Substitutions in an antibody Fv against a ribbon-helix-helix antitoxin protein

The starting design was an antibody Fv, modelled against a ribbon-helix-helix domain protein annotated as the antitoxin component of a toxin-antitoxin system.

Target sequence: MEKKIKTGEKEVKMVSIKVTEDFLDKFDLSVRYEAGTVLEFDEERAQDVVGRGLAEYAEPELPQG

Starting design: VH: QVQLVQSGAEVKKPGSSVKVSCKASGGSIRGLPVSWVRQAPGQGLEWMGWIVAIYDMANYAQKFQGRVIITADESSNTAYMELNSLKSEDTAVYYCAKQFGRSSSSDDDDSNESGLIWGQGTMVTVSS VL: DIVLTQTPLSLPVSLGDQASISCRSSQSLLDSYGNNNLHWYLQKPGQSPKLLIYKASNRASGVPDRFSGSGSGTDFTLKISRVEAEDLGVYFCSQISSNLTVTFGAGTKLELK

Modelled complex:
Amino acid sequence: MEKKIKTGEKEVKMVSIKVTEDFLDKFDLSVRYEAGTVLEFDEERAQDVVGRGLAEYAEPELPQG
Amino acid sequence: QVQLVQSGAEVKKPGSSVKVSCKASGGSIRGLPVSWVRQAPGQGLEWMGWIVAIYDMANYAQKFQGRVIITADESSNTAYMELNSLKSEDTAVYYCAKQFGRSSSSDDDDSNESGLIWGQGTMVTVSS
Amino acid sequence: DIVLTQTPLSLPVSLGDQASISCRSSQSLLDSYGNNNLHWYLQKPGQSPKLLIYKASNRASGVPDRFSGSGSGTDFTLKISRVEAEDLGVYFCSQISSNLTVTFGAGTKLELK
Repeated sequence: MEKKIKTGEKEVKMVSIKVTEDFLDKFDLSVRYEAGTVLEFDEERAQDVVGRGLAEYAEPELPQG
Repeated sequence: QVQLVQSGAEVKKPGSSVKVSCKASGGSIRGLPVSWVRQAPGQGLEWMGWIVAIYDMANYAQKFQGRVIITADESSNTAYMELNSLKSEDTAVYYCAKQFGRSSSSDDDDSNESGLIWGQGTMVTVSS
Repeated sequence: DIVLTQTPLSLPVSLGDQASISCRSSQSLLDSYGNNNLHWYLQKPGQSPKLLIYKASNRASGVPDRFSGSGSGTDFTLKISRVEAEDLGVYFCSQISSNLTVTFGAGTKLELK
């Protein structure tokens, strides 16, 4: 398994996810993420919540001004 | 709509343990807290602790620290509360209560109902 | 820790009376979104608590309009404009803190004179 291929291919720290089920932030339990919302998480956190089935990867929803 | 169904009533002797189950349907126990709350006969509501199932993270009221264990099984969508070293003053109805709804404002206030959804309660009687 | 103080603890009424129940919080329950995170539950005899009012002033689904909630910050009030027999029971105010601890008032028993 070549780990360097995955880490060297992307340098993106922020990725878009779409929340599929309400959940609390792991590090700040006062923060709630709600189903249907598109959010920006760093790559590590995005992988965690997607792997748990709480979210799925999504295209960025950025305003075009 | 989430529904919480608890296990049946129990009669226990002092010094024993009880484990009450709380199965959710119509929604998940995974991402938001499930609390356990008890009510002794004729008394008010007493919060015992919560669990956030996806993190296997539980916290307990100081009064119950060391005697209560709150767990969850995501695959069966069920939360559990175990109370050890039972005494007669532990006689109460035990409720699970799941946090639901949004704590913040949203686009549509008609869907923003929030608070706790309660199970039907489990009577635990501790007597010799 | 947040403390909720309800008054009165017992409220004897006749059917058709107006009833008023107070809940005071040791800390402000107003969040940064402008929501007062104070909820009211009714527990009828032999039943589990049922949500009546959420975020201080919003009626839960199916709750009659004779129930109204008001207040902000630390002082909250539940009013019943005309008490009916099905309104009898114990009313609890409640909040969930940022560390997820749930706090309840001691309850107000609404009962016939």

All structures were predicted, and every binding outcome was computed from their interfaces rather than measured. Numbering is sequential along each chain, following no antibody scheme.

In CDR-H1, heavy-chain Leu32 sat against target Asp22, Phe23, Leu24 and Arg32, while heavy-chain Gly31 hydrogen-bonded to target Leu24, backbone to backbone. In CDR-H2, heavy-chain Ile54 and Tyr55 met target Arg52, and heavy-chain Trp50 and Met57 covered target Leu29. Heavy-chain Arg102, in CDR-H3, formed a salt bridge with target Glu34. Each round began from the best design so far, called the parent.

1. Heavy-chain Leu32→Asn with light-chain Leu100→Gly, in CDR-L3, came out behind in the prediction. The asparagine kept only target Leu24, and the glycine merely grazed target Leu29 where leucine had covered Leu24 and Leu29. CDR-H3 also lost its bonds to target Arg32 and Glu34. Removing nonpolar surface from a leucine patch probably hurt, though neither substitution could be blamed alone.

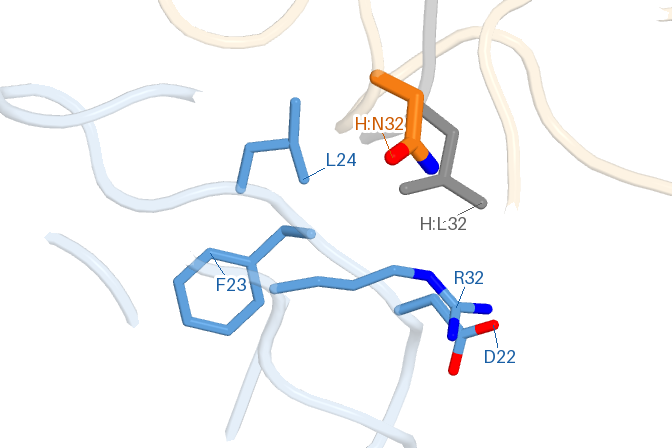
Heavy-chain Leu32→Asn, with the old side chain gray, the new one orange, and target Asp22, Phe23, Leu24 and Arg32 blue. Only one of the repeated predictions is pictured each time, with dashes for its possible hydrogen bonds; the description keeps to bonds found in a majority of the models.

2. Heavy-chain Leu32→Tyr and Tyr55→Ile together were computed to be strongly unfavorable. In the parent, heavy-chain Tyr55 had hydrogen-bonded to the backbone of target Leu24 and rested on Asp25, Lys26 and Arg52. The variant could not be placed reliably, so crowding at position 32 and the missing hydroxyl at 55 remained only possible causes.

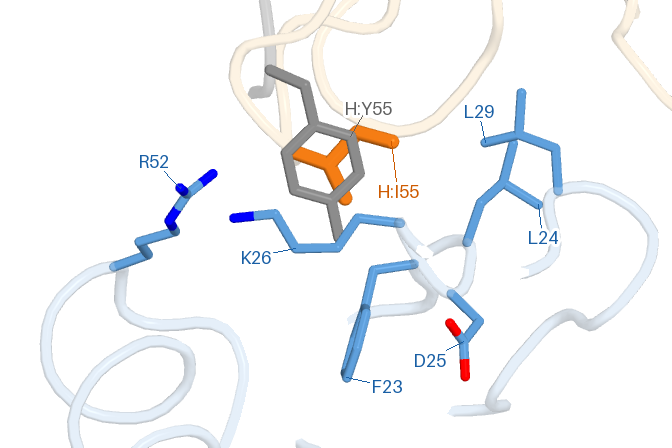
Heavy-chain Tyr55→Ile beside target Leu24, Asp25, Lys26 and Arg52.

3. Heavy-chain Arg102→His left predicted binding about level, and the parent stayed. Arginine had lain against target Glu34 and paired with its charge, whereas the shorter, mostly neutral histidine leaned on target Arg32. Either the salt bridge was worth little or the new contact made up for it.

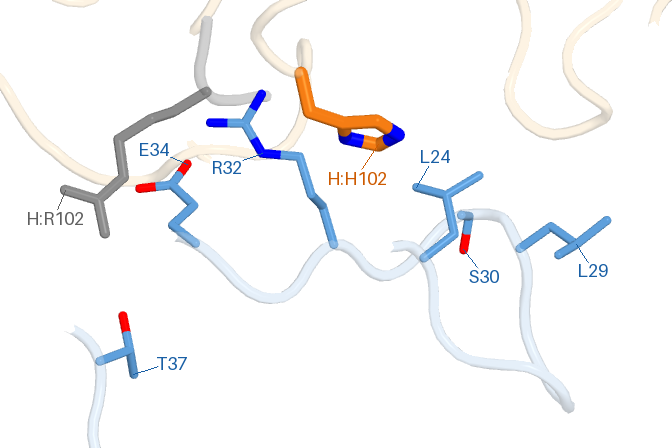
Heavy-chain Arg102→His near target Arg32 and Glu34.

4. With heavy-chain Ile54→Trp, the design was less likely to bind, by the model. Tryptophan retained the backbone bond to target Arg52 and the contact with target Leu54, and also reached Phe23, Leu24, Lys26 and Val49. However, heavy-chain Tyr55 came off target Arg52, and heavy-chain Met57 off target Leu29. The large ring may have gained its contacts at its neighbors' expense.

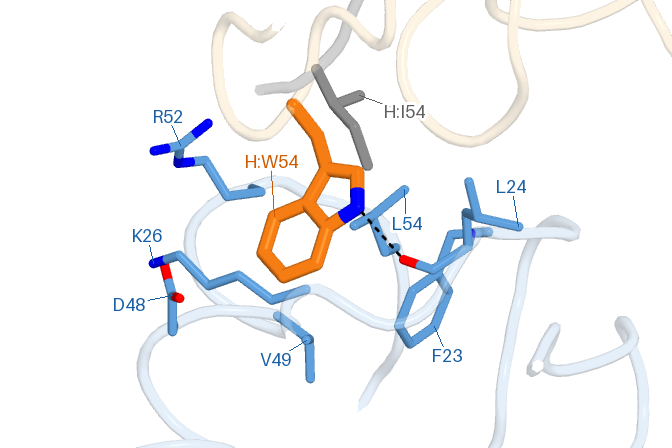
Heavy-chain Ile54→Trp among target Phe23, Lys26, Val49, Arg52 and Leu54.

5. Heavy-chain Arg102→Ala plus Ser104→Thr was computed to be roughly neutral and was not kept. Alanine gave up the salt bridge to target Glu34, and threonine only brushed target Ser30 where serine had made no lasting contact. The result again suggested that this charge pair was dispensable.

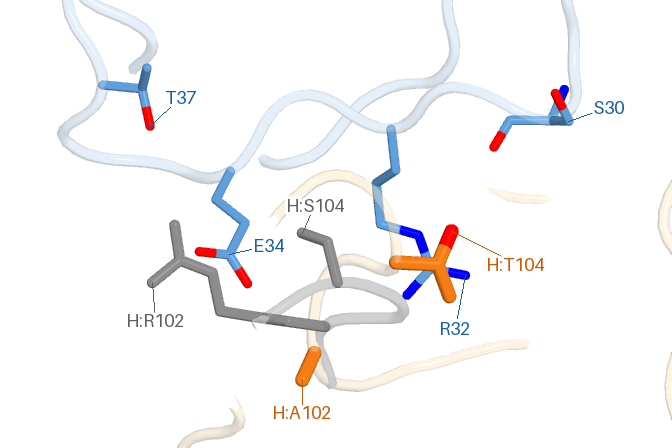
Heavy-chain Arg102→Ala and Ser104→Thr with target Ser30, Arg32 and Glu34.

6. Combining heavy-chain Gly31→His and Tyr55→Leu put the design far behind in the prediction. No dependable binding arrangement emerged. Both original residues had hydrogen-bonded to the backbone of target Leu24. A side chain at 31 could obstruct that close approach, and leucine lacks tyrosine's hydroxyl, but no contacts were available to confirm either idea.

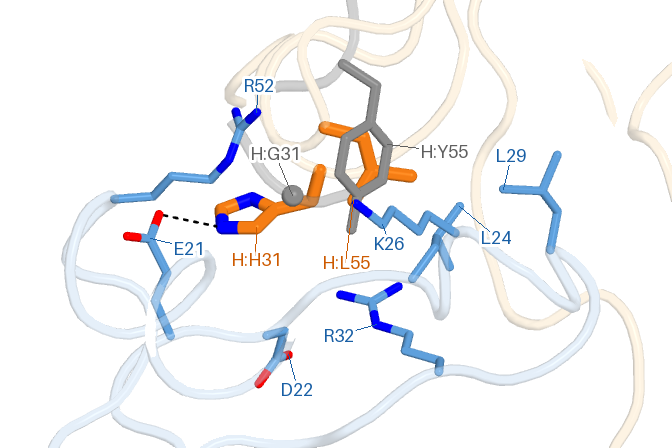
Heavy-chain Tyr55→Leu and Gly31→His with target Glu21, Asp22, Leu24, Lys26 and Arg52.

7. Heavy-chain Leu32→Arg with Arg102→Lys made binding much less likely, by the model. The new arginine formed a salt bridge with target Asp22, but lost Phe23 and Leu24 and brought its positive charge close to target Arg32. Lysine touched target Glu34 without a salt bridge. Since position 102 had tolerated other changes, the charge at 32 was the likelier cause.

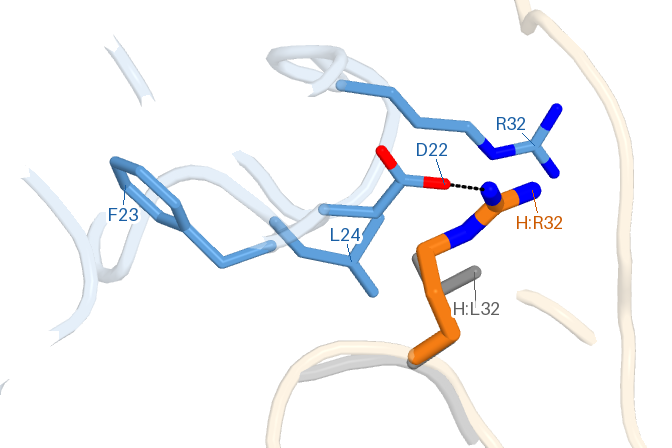
Heavy-chain Leu32→Arg with target Asp22, Phe23, Leu24 and Arg32.

8. Heavy-chain Ile54→Leu and Arg102→Tyr were computed to be unfavorable as a pair. Leucine kept isoleucine's contacts and added packing against target Phe23 and Arg52, while tyrosine exchanged target Glu34 for Arg32. Heavy-chain Tyr55 lost target Arg52, and heavy-chain Gly101 its bond to target Arg32. These mixed changes offered no clear explanation.

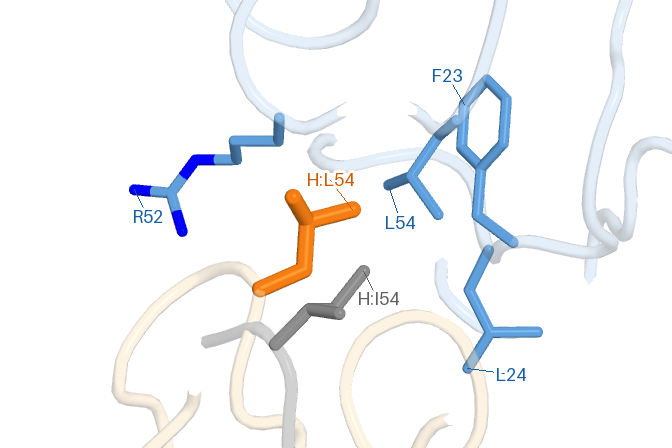
Heavy-chain Ile54→Leu beside target Phe23, Arg52 and Leu54.

9. Heavy-chain Gln99→Trp came out ahead in the prediction and entered the parent. Glutamine, at the base of CDR-H3, had hardly reached target Arg32; tryptophan settled against target Leu24. The backbone bond to target Arg32 passed from heavy-chain Gly101 to Phe100, and heavy-chain Ser104 gained a backbone pairing with target Thr20. Covering the nonpolar leucine and reseating the loop plausibly outweighed lost packing at target Arg52 and Glu34.

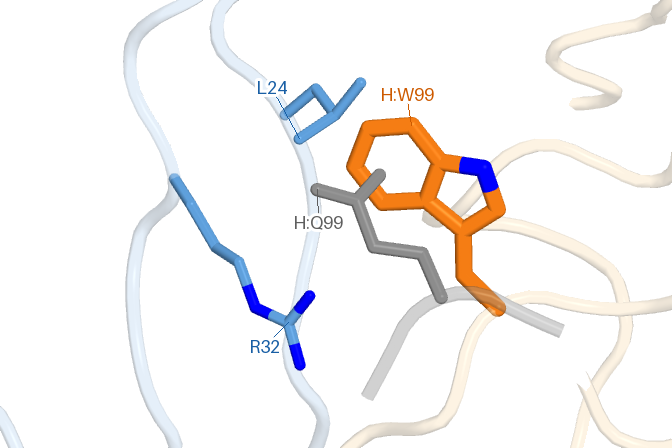
Heavy-chain Gln99→Trp with target Leu24 and Arg32.

10. Heavy-chain Ile54→Thr was less likely to bind than the new parent, by the model. Threonine held target Arg52 but lost target Leu54, and the newly gained CDR-H3 backbone bonds gave way to others. With tryptophan and leucine variants also behind, this site seemed to suit isoleucine's particular size and nonpolar shape.

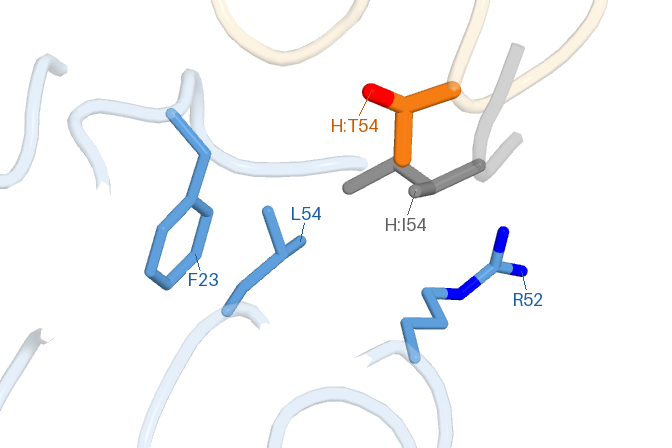
Heavy-chain Ile54→Thr near target Phe23, Arg52 and Leu54.

11. Heavy-chain Val52→Ile with Ser103→Tyr came out about even in the prediction, leaving the parent unchanged. Both original residues had only skimmed the target; isoleucine now lay against target Leu29 and tyrosine against target Arg32. Losing the backbone bonds from heavy-chain Phe100 and Ser104 may have cancelled those gains.

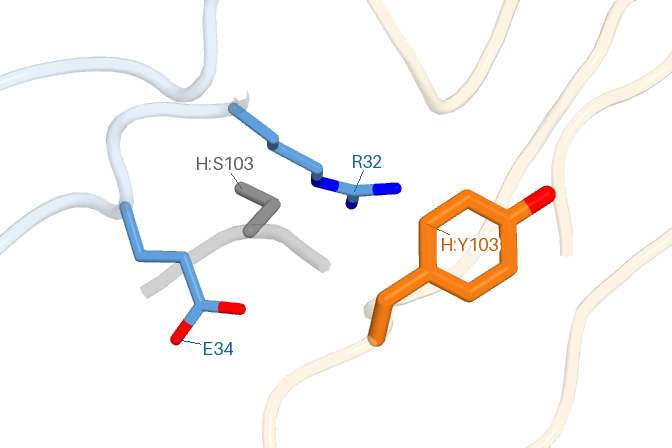
Heavy-chain Ser103→Tyr near target Arg32 and Glu34, with the old binder overlaid on the new pose.

12. Heavy-chain Gly31→Glu plus Arg102→Gln was computed to be highly unfavorable. Glutamate lost the backbone bond to target Leu24 and placed its negative charge near target Glu21. Glutamine made no stable contact, whereas arginine in this parent had bonded to target Asp22 and Glu34. Repulsion and lost hydrogen bonds probably both contributed.

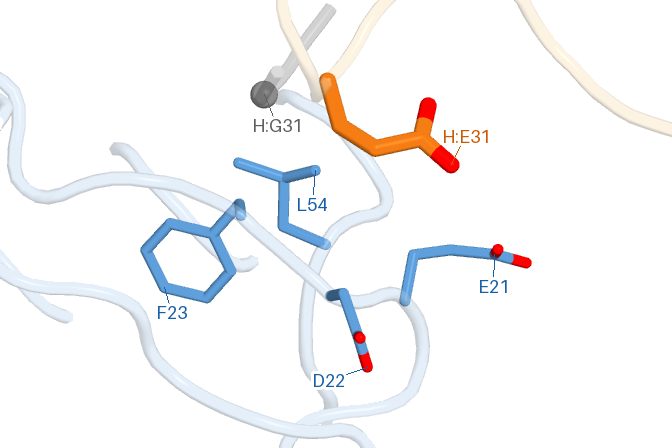
Heavy-chain Gly31→Glu beside target Glu21, Asp22 and Phe23.

13. With heavy-chain Arg30→Ser and Phe100→Ile, the design was more likely to bind, by the model, and both were carried forward. Serine, in CDR-H1, gave up a salt bridge to target Glu21 and a bond to the backbone of target Arg52, resting instead on target Leu54. Isoleucine preserved the backbone bond to target Arg32. Smaller side chains may have eased the fit, but the contacts did not explain the gain or assign it to either substitution.

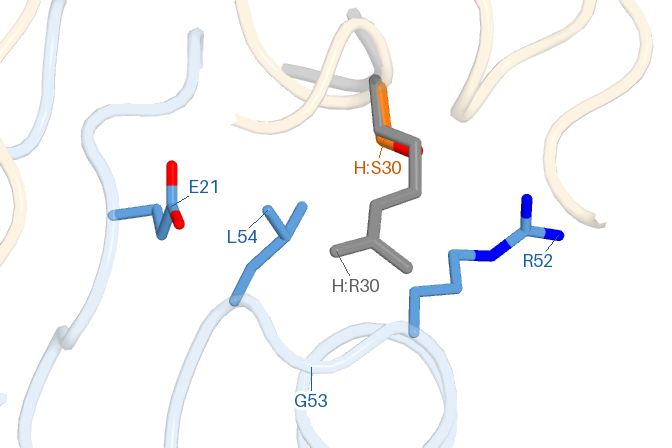
Heavy-chain Arg30→Ser with target Glu21, Arg52 and Leu54.

14. Heavy-chain Gly31→Arg with Gly101→Ile fell far behind in the prediction. Arginine gained a salt bridge to target Glu21, and isoleucine pressed on target Arg32, which glycine had scarcely met. Yet the backbone bond to target Leu24 disappeared and the antibody shifted. Histidine, glutamate and arginine at 31 had all accompanied large predicted losses, pointing to a need for glycine's smallness or flexibility.

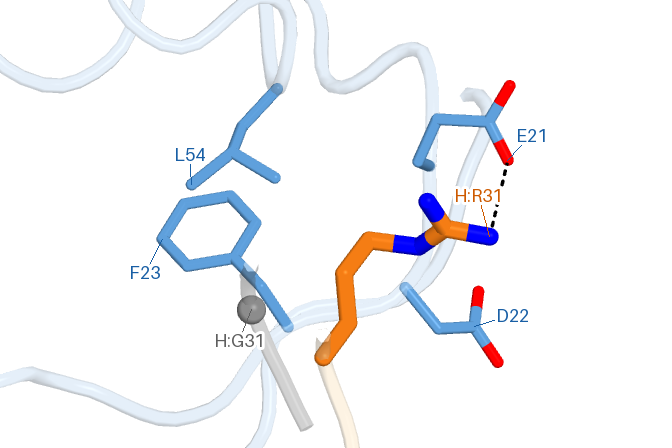
Heavy-chain Gly31→Arg among target Glu21, Asp22, Phe23 and Leu54.

15. Heavy-chain Arg102→Lys, on its own, was about as likely to bind as the parent, by the model, and was not adopted. Lysine lost some packing on target Asp22 but kept the backbone bonds to it and the salt bridge with target Glu34. Although the parent differed, this supported the suspicion that heavy-chain Leu32→Arg had driven the loss in round 7.

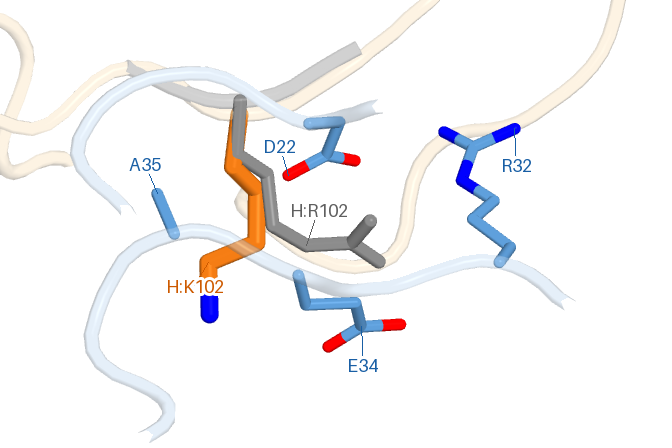
Heavy-chain Arg102→Lys near target Asp22, Arg32 and Glu34.

16. Heavy-chain Leu32→His and Ser103→Asn together were computed to be severely unfavorable. Leucine had nestled among target Asp22, Phe23, Leu24 and Arg32, and serine had rested on target Glu21. The variant's placement was too uncertain to interpret, though the result fitted a preference for an aliphatic side chain at heavy-chain position 32.

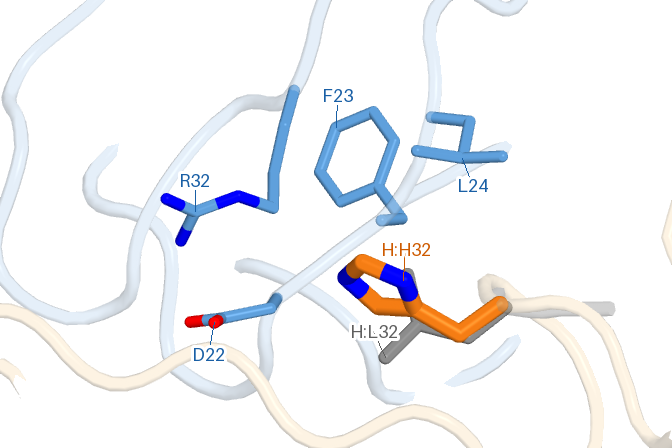
Heavy-chain Leu32→His with target Asp22, Phe23, Leu24 and Arg32.

17. Heavy-chain Ser104→Leu with light-chain Ser98→Pro made little difference to the prediction, and the parent stood. Leucine kept the backbone pairing with target Thr20 and spread onto target Lys18, Ala35 and Gly36. Proline, like serine before it, only grazed target Ser30. The extra packing apparently added little.

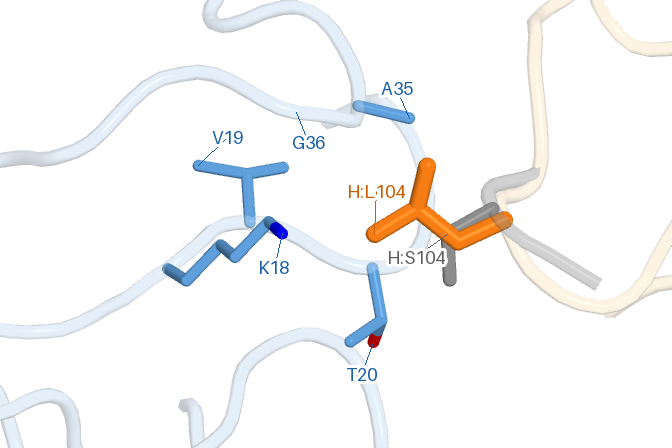
Heavy-chain Ser104→Leu beside target Lys18, Thr20, Ala35 and Gly36.

The best design overall came from round 13 and carried heavy-chain Arg30→Ser, Gln99→Trp and Phe100→Ile. It came out far ahead of the start in the prediction, with a confidently modelled interface.

Final design: VH: QVQLVQSGAEVKKPGSSVKVSCKASGGSISGLPVSWVRQAPGQGLEWMGWIVAIYDMANYAQKFQGRVIITADESSNTAYMELNSLKSEDTAVYYCAKWIGRSSSSDDDDSNESGLIWGQGTMVTVSS VL: DIVLTQTPLSLPVSLGDQASISCRSSQSLLDSYGNNNLHWYLQKPGQSPKLLIYKASNRASGVPDRFSGSGSGTDFTLKISRVEAEDLGVYFCSQISSNLTVTFGAGTKLELK

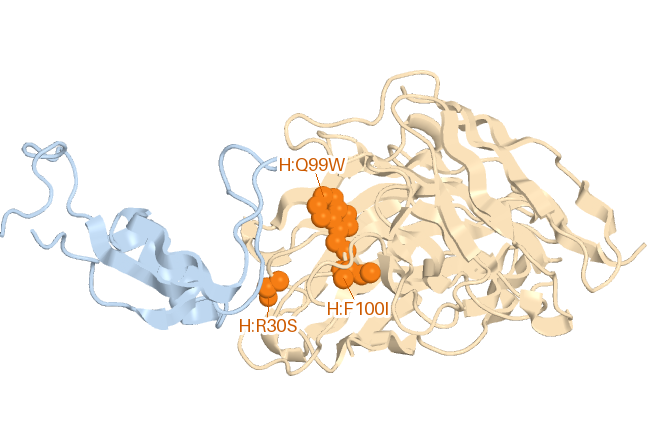
The whole final complex, with the target pale blue, the binder pale orange, and side chains that differ from the start as orange spheres.

The predictions favored nonpolar cover over target Phe23, Leu24 and Leu29, supplied by heavy-chain Leu32, Pro33, Trp50, Tyr55 and Met57 and light-chain Leu100. They favored glycine at heavy-chain 31 and tyrosine at 55, both bonding to the target backbone, and isoleucine at 54 beside target Arg52. The evidence for positions 31, 32 and 55, and for light-chain 100, came only from paired substitutions.

In CDR-H3, tryptophan at heavy-chain 99 was the only substitution computed to help on its own. Its contact with target Leu24 was not among the final design's steady ones, so it may have acted by positioning the loop, whose backbone bonded to target Thr20, Asp22 and Arg32. Serine at heavy-chain 30 and isoleucine at 100 were favored together, while positions 102 to 104 accepted several side chains without predicted gain.

The predictions argued against any side chain tried at heavy-chain 31, polar, charged or aromatic replacements at 32, aliphatic ones at 55, and reshaping 54. Added salt bridges and extra packing tended to bring no predicted benefit when they cost the existing nonpolar fit or backbone hydrogen bonds.